The target is the mobilization protein MobS from Moraxellaceae.

Target sequence: MSLLIDESSKEQQRINELQRQLNAKLEKQSKDETRQKILLGAFFLDLLKHDKVDGLRQYTVDSLDKFLSRDGDRTLLSPVLTNVKKLIGQSVSPINKLQNTHLGDKQ

Starting binder: SSSPLSEEERRDARMMVRFYLPFAEEQARKRPGGPPGSNVRELVLLLLMLVSLIDPGNPEIQERVEEARRRVEEDGDVSEALEVLREAAAQ

Structure prediction before any mutation:
């Protein structure tokens, strides 16, 4: 789920602001904001939010946590991974979800 | 003043390139029927942008990134981009 800024003009302004922040972070860097913008930045979050690259959501949630070398990075990105996992679940057919539950009956 | 990114930001950018490059390479290799890497095009463009930001004062890197981006955008061909990303990931 994303923050809803109504009006398409304000949504476009928000995207442009995030891009500008990525490109202009030389002067005002907060560690967490800057690192989040580089690692998952406005462009990268957009790829995950809109599922623009097939398989990318799944690769990220399966592998990113073990690839990160610092526990601080894992903690910082944990909410993003949780949200991506929810988005993956929302794009699975409800019928497939019900079938998986029945299959969990045995074994 | 030559880099818009701090050392920590450059470390994070390199880590992003290193993390996602194997995925991009695998997807590009698995698509024999269409332009290589068309399904990962936007990811590859994002990773090239990160490389450009890591070393903005290196004209060799900037020139290679620009040519690689052009080939992705105009031809859907990620081959040169993947090569640039491999070199960046090796740093």
């Amino acid at each position: 789920m994303s923050l809803l800024i109504d009006e398409s003009s304000k949504e476009q302004q928000r995207i442009n602001e995030l891009q500008r922040q990525l490109n202009a972070k030389l002067e005002k860097q907060s560690k967490d904001e800057t690192r989040q913008k580089i690692l998952l930045g406005a462009f990268f979050l957009d790829l995950l939010k809109h599922d623009k690259v097939d398989g990318l959501r799944q690769y990220t949630v399966d592998s990113l946590d073990k690839f990160l070398s610092r526990d601080g990075d894992r903690t910082l990105l944990s909410p993003v991974l949780t949200n991506v996992k929810k988005l993956i679940g929302q794009s699975v057919s409800p019928i497939n979800k019900l079938q998986n539950t029945h299959l969990g009956d045995k074994q | 003043s030559s880099s818009p990114l701090s050392e920590e930001e450059r470390r994070d950018a390199r880590m992003m390139v290193r993390f996602y490059l194997p995925f991009a390479e695998e997807q590009a290799r698995k698509r024999p029927g269409g332009p290589p890497g068309s399904n990962v095009r936007e990811l590859v463009l994002l990773l090239l942008m990160l490389v450009s930001l890591i070393d903005p004062g290196n004209p060799e890197i900037q020139e290679r990134v620009e040519e690689a981006r052009r080939r992705v955008e105009e031809d859907g061909d990620v081959s040169e981009a993947l090569e640039v990303l491999r070199e960046a990931a090796a740093q």

All structures and binding effects described here are computed predictions, and none has been measured.

## Round 1: Ser2Leu

Replacing the binder's Ser2 with leucine leaves predicted affinity about the same. This loop serine makes no consistent contact with MobS, and leucine only grazes the target's Gln36, probably burying too little surface to matter. Binder Leu47 also picks up a contact with target Phe44, but the starting design remains the current lead.

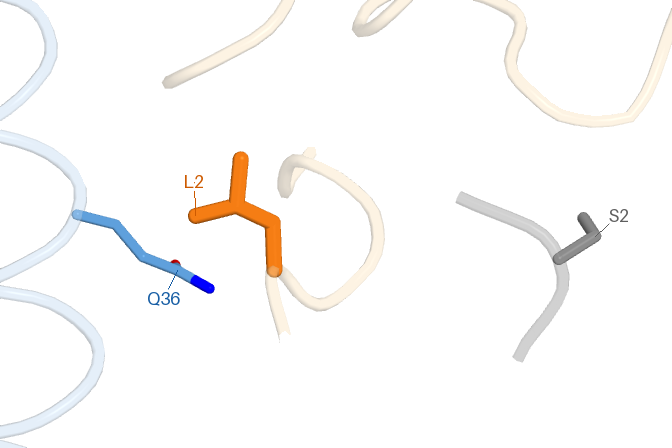
Ser2Leu near target Gln36, with the old binder overlaid on the new pose; in all close-ups the old side chain is gray, the new one orange and target residues blue. These views use one predicted model apiece and draw its polar contacts as dashes; the text counts only contacts that most of the models share.

## Round 2: Tyr20Phe

Tyr20Phe is predicted to weaken binding greatly and is dropped. In the binder's first helix, Tyr20 rests against target Phe44, Leu56 and Tyr59 and hydrogen-bonds to Thr60. Phenylalanine keeps the ring and removes only the hydroxyl, yet the complex can no longer be modelled reliably. That suggests the bond to Thr60 is an important anchor.

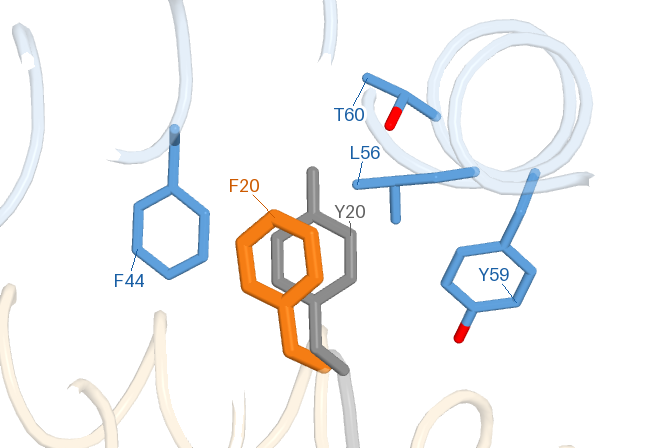
Tyr20Phe with target Phe44, Leu56, Tyr59 and Thr60.

## Round 3: Tyr20Arg

With Tyr20Arg, predicted affinity is far lower, so tyrosine stays. Arginine can donate hydrogen bonds, but it gives up the aromatic ring and brings a charge to the largely nonpolar patch around target Phe44 and Leu56. No dependable binding geometry emerges, and the site presumably needs both ring and hydroxyl.

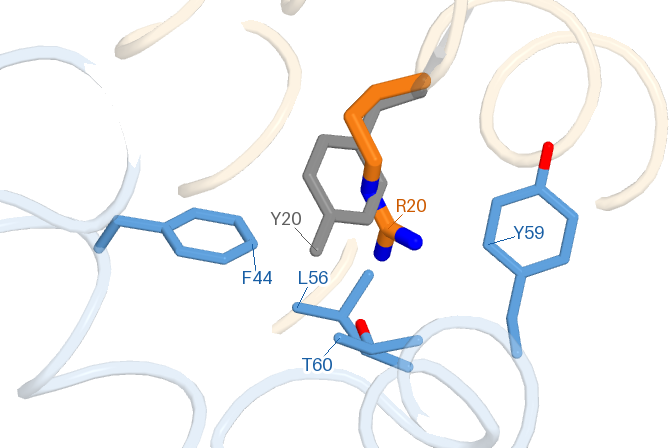
Tyr20Arg overlaid on the earlier design's pose, with target Phe44, Leu56, Tyr59 and Thr60.

## Round 4: Phe23Tyr

Phe23Tyr is predicted to destabilize the complex severely and is rejected. One helical turn beyond Tyr20, the binder's Phe23 lies against target Val53, Gly55, Leu56 and Tyr59. The variant's placement is uncertain, but a plausible reading is that this snug spot has no room for an added hydroxyl.

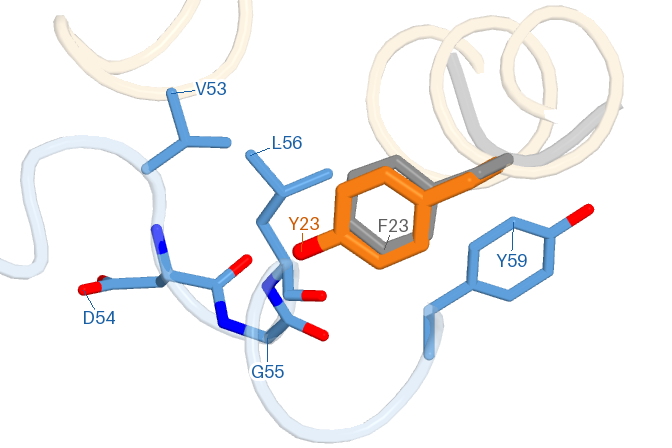
Phe23Tyr overlaid on the earlier design's pose, with target Val53 through Leu56 and Tyr59.

## Round 5: Arg11Met

Predicted binding is essentially unchanged by Arg11Met, and the current lead stands. Arg11, in the binder's first helix, forms a salt bridge with target Asp73 but also lies against the similarly charged Arg70. Methionine just brushes Arg70, removing attraction and repulsion together, which may cancel out. Elsewhere, binder Pro4 and Leu5 meet target Glu33 and Lys37, while binder Met49 leaves target Phe43.

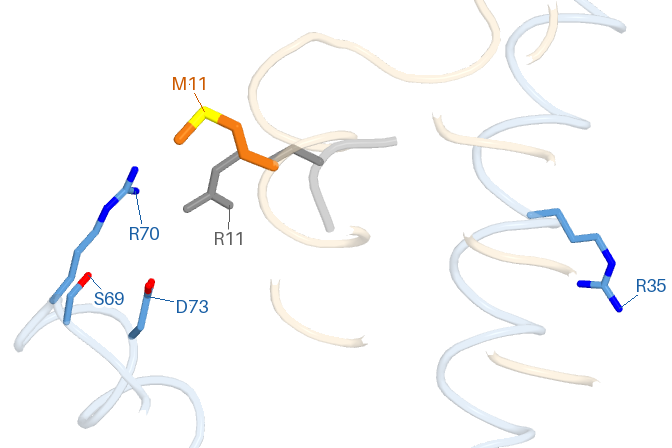
Arg11Met with target Arg35, Ser69, Arg70 and Asp73.

## Round 6: Met15Gln

Met15Gln gives lower predicted affinity and is not kept. From the first helix, the binder's Met15 reaches target Phe67 and Leu68. Glutamine is similar in length, but its polar amide is likely a poor partner for these greasy residues. The variant's model is too uncertain to show its contacts.

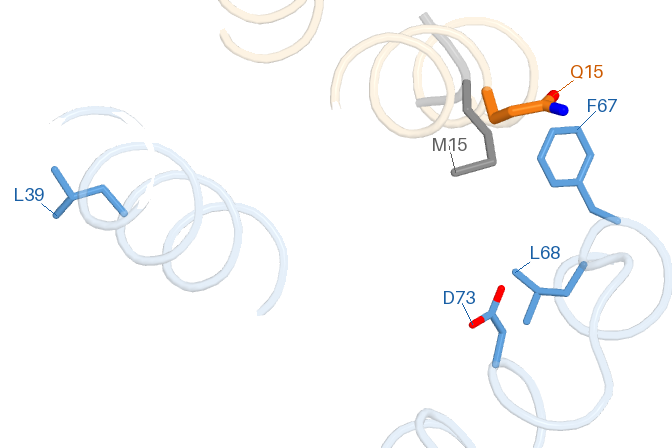
Met15Gln with target Leu39, Phe67, Leu68 and Asp73.

## Round 7: Arg31Lys

The replacement Arg31Lys has no appreciable effect on predicted affinity, so arginine remains. This binder loop residue only skims target Asp54, and lysine keeps the charge without any lasting contact, so little seems to be at stake. In the binder's second helix, Leu46 takes over a contact with target Leu47 from Glu42, and the binder's own Leu47 meets target Phe44.

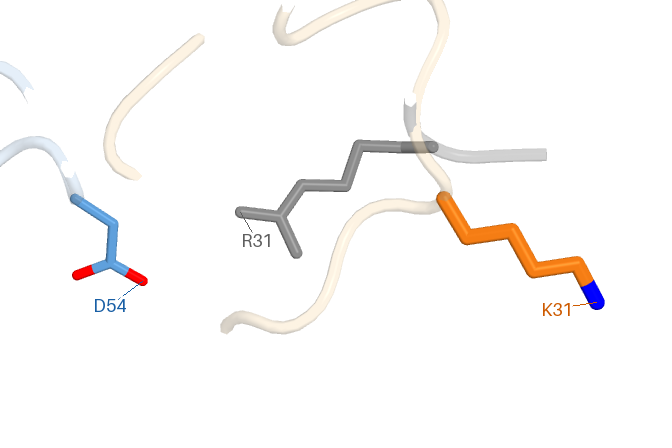
Arg31Lys near target Asp54.

## Round 8: Phe23Trp

For Phe23Trp, predicted binding is much weaker, and the replacement is discarded. Tryptophan is a bulkier ring to fit against target Val53, Gly55, Leu56 and Tyr59, and no trustworthy arrangement results. Like tyrosine, it adds both size and a polar group, so the site appears to prefer a compact, wholly nonpolar ring.

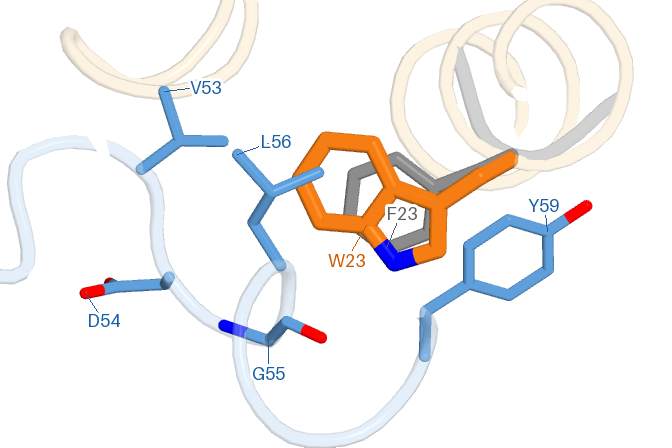
Phe23Trp overlaid on the earlier design's pose, with target Val53 through Leu56 and Tyr59.

## Round 9: Met16Tyr

Met16Tyr is predicted to weaken binding, leaving the current lead in place. The binder's Met16 sits in the first helix and touches target Phe44. The variant cannot be positioned with confidence, but a rigid ring may fit poorly where a slim, flexible methionine can adapt.

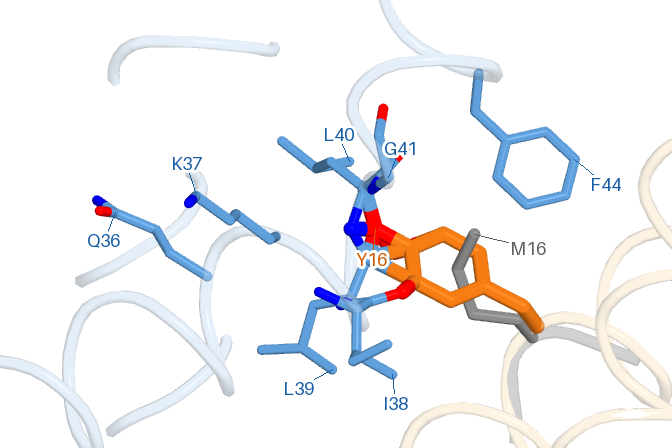
Met16Tyr with target Gln36 through Gly41 and Phe44.

## Round 10: Leu50Ser

Leu50Ser is predicted to stabilize the complex and becomes the current lead. Leu50, in the binder's second helix, makes only glancing contact with target Ile38, and serine is just as marginal against Phe44. The gain may be indirect: binder Leu46 now reaches target Leu47, and binder Leu47 reaches target Phe44. However, both contacts also appeared with Arg31Lys without benefit, so they do not fully explain the result.

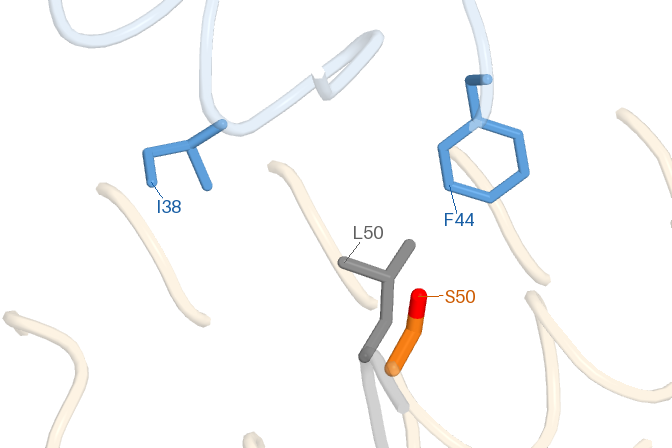
Leu50Ser with target Ile38 and Phe44.

## Round 11: Met15Gln with Ser50

On the Ser50 background, Met15Gln again makes predicted binding weaker and is set aside. This time the contacts can be compared. Methionine touches target Leu39, Phe67 and Leu68, whereas glutamine retains only Phe67. Losing both leucines supports the inference that position 15 needs a hydrophobic side chain.

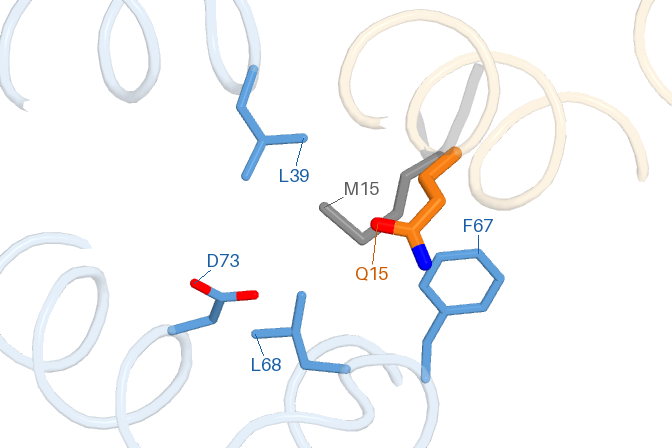
Met15Gln in the Ser50 binder, with target Leu39, Phe67, Leu68 and Asp73.

## Round 12: Leu46Ala

Predicted affinity is higher with Leu46Ala, which joins Ser50 in the current lead. In the binder's second helix, Leu46 contacts target Phe43, Phe44 and Leu47, and alanine keeps just the two phenylalanines. Binder Leu43 gains target Leu56, while binder Met16 and Arg18 lose target Phe44 and Phe67, respectively. Perhaps the smaller side chain lets the helix settle more comfortably against the aromatic pair.

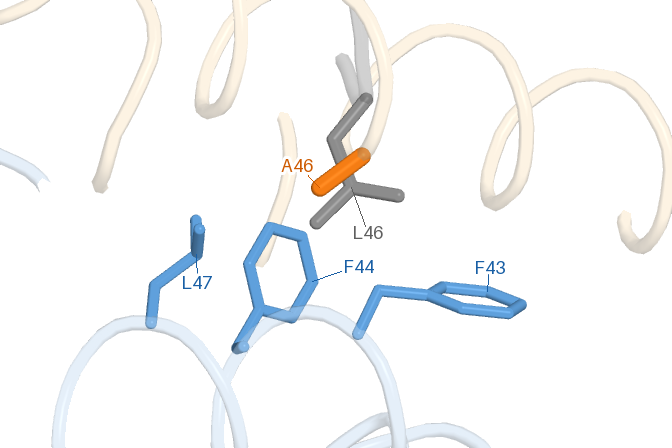
Leu46Ala with target Phe43, Phe44 and Leu47.

## Round 13: Met49Arg

Met49Arg is predicted to strengthen binding and is carried forward with Ser50 and Ala46. Both residues lie against target Phe43 from the binder's second helix, so the contacts alone do not explain the gain. Arginine's long chain can cover a ring, and its charged tip could add a cation–π interaction, though that is conjecture.

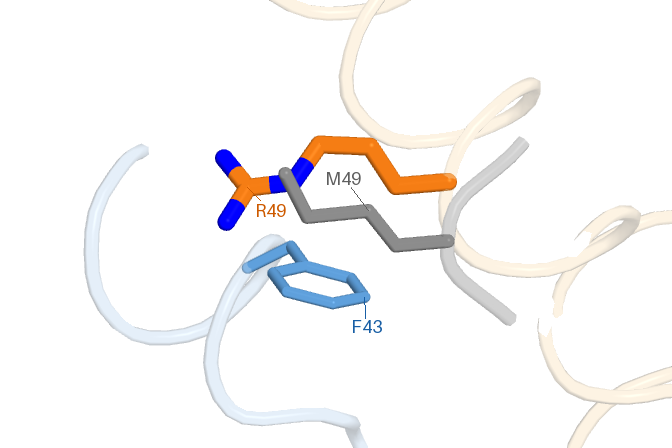
Met49Arg beside target Phe43.

## Round 14: Tyr20Trp

Tyr20Trp sharply lowers predicted affinity, and the current lead keeps its tyrosine. Tryptophan is aromatic and can donate a hydrogen bond, but it is wider and holds its donor in a different place. The complex no longer has a well-defined geometry. All three replacements here remove the hydroxyl that meets target Thr60, which points to a specific need for tyrosine.

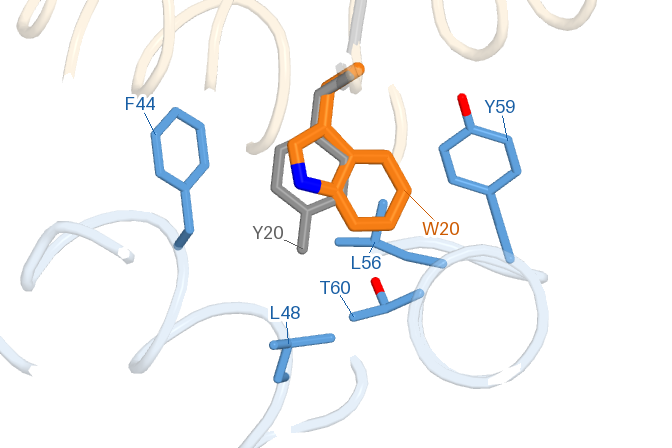
Tyr20Trp overlaid on the earlier design's pose, with target Phe44, Leu48, Leu56, Tyr59 and Thr60.

## Round 15: Asn39Gln

Asn39Gln is predicted to destabilize the complex and is not adopted. Asn39, in a binder loop, makes only light contact with target Val53. The longer glutamine rests on Val53 and Asp54 and hydrogen-bonds to both the backbone and side chain of Asp54. These added contacts do not account for the loss, though they may come at a cost in loop strain or displaced water.

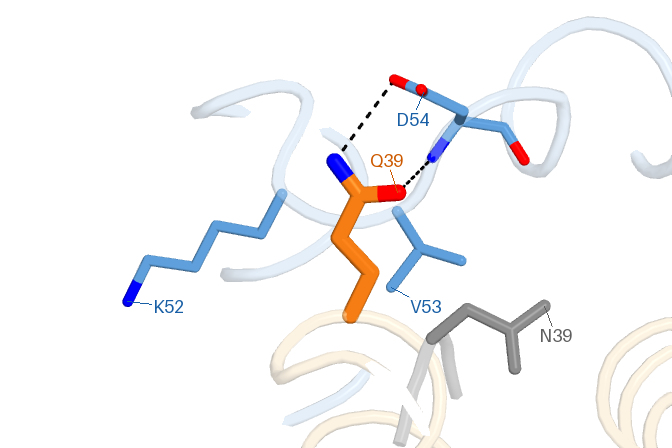
Asn39Gln with target Lys52, Val53 and Asp54, with the old binder overlaid on the new pose.

## Round 16: Glu8Ser

Glu8Ser leaves predicted binding roughly where it was, and glutamate stays. Early in the binder's first helix, Glu8 forms salt bridges with target Arg35 and Arg70, while serine holds no regular contact. Salt bridges exposed to water often give little net benefit, which may be the case here.

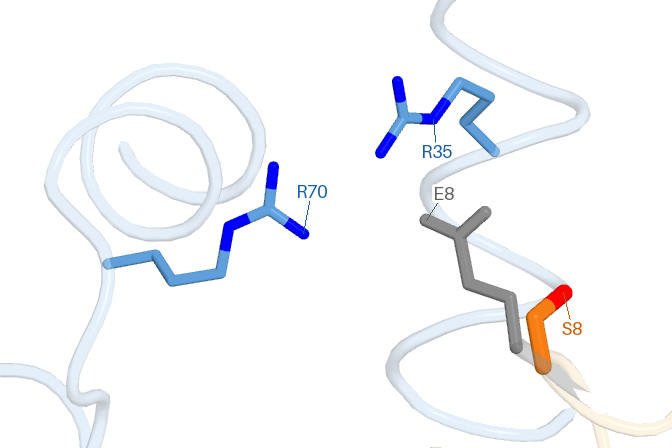
Glu8Ser with target Arg35 and Arg70.

## Round 17: Glu8Tyr

Predicted affinity is also about level with Glu8Tyr, so the current lead is unchanged. Tyrosine gives up both salt bridges and only brushes target Arg70. Since small and large neutral residues are both tolerated, the charge at position 8 appears dispensable.

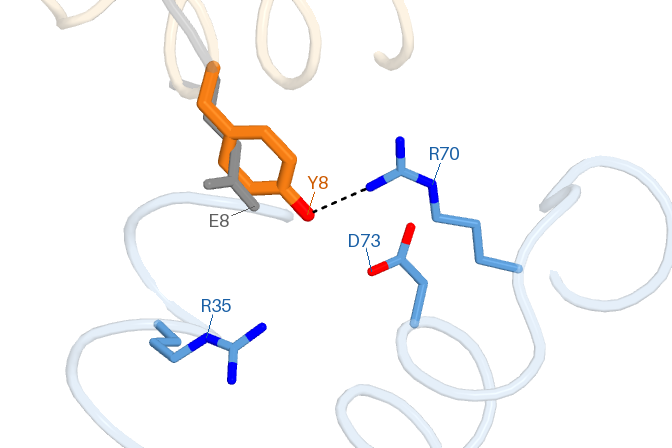
Glu8Tyr with target Arg35, Arg70 and Asp73.

## The best design

The best design combines Leu46Ala, Met49Arg and Leu50Ser, all in the second helix. Its predicted binding is much stronger than that of the starting binder, and its interface is modelled with confidence.

Final binder: SSSPLSEEERRDARMMVRFYLPFAEEQARKRPGGPPGSNVRELVLALLRSVSLIDPGNPEIQERVEEARRRVEEDGDVSEALEVLREAAAQ

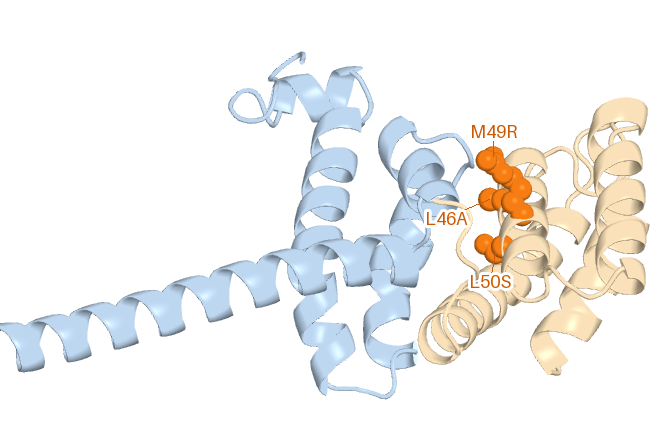
The whole final complex, with the target in pale blue, the binder in pale orange and side chains that differ from the start as orange spheres.

## What MobS wants from a binder

The predictions favor a first helix that covers the target's hydrophobic surface with closely fitted side chains. Binder position 20 needs tyrosine, with its ring against target Phe44, Leu56 and Tyr59 and its hydroxyl at Thr60. Position 23 favors phenylalanine beside target Gly55, Leu56 and Tyr59. Methionine suits position 15, against target Leu39, Phe67 and Leu68, and position 16, which in the final model meets Leu39, Leu40, Phe44 and Leu64. Binder Phe19 also contacts a broad stretch from target Tyr59 to Phe67, but was never varied.

On the second helix, which faces target Phe43 and Phe44, the predictions favor small residues at 46 and 50 and arginine at 49. The charges at binder positions 8 and 11 seem individually optional, and the loop replacements at 2 and 31 make little difference.

The changes to avoid, as predicted, are losing Tyr20's hydroxyl, enlarging Phe23, making position 15 polar, putting a bulky ring at 16 and lengthening Asn39 to glutamine, even though that adds hydrogen bonds.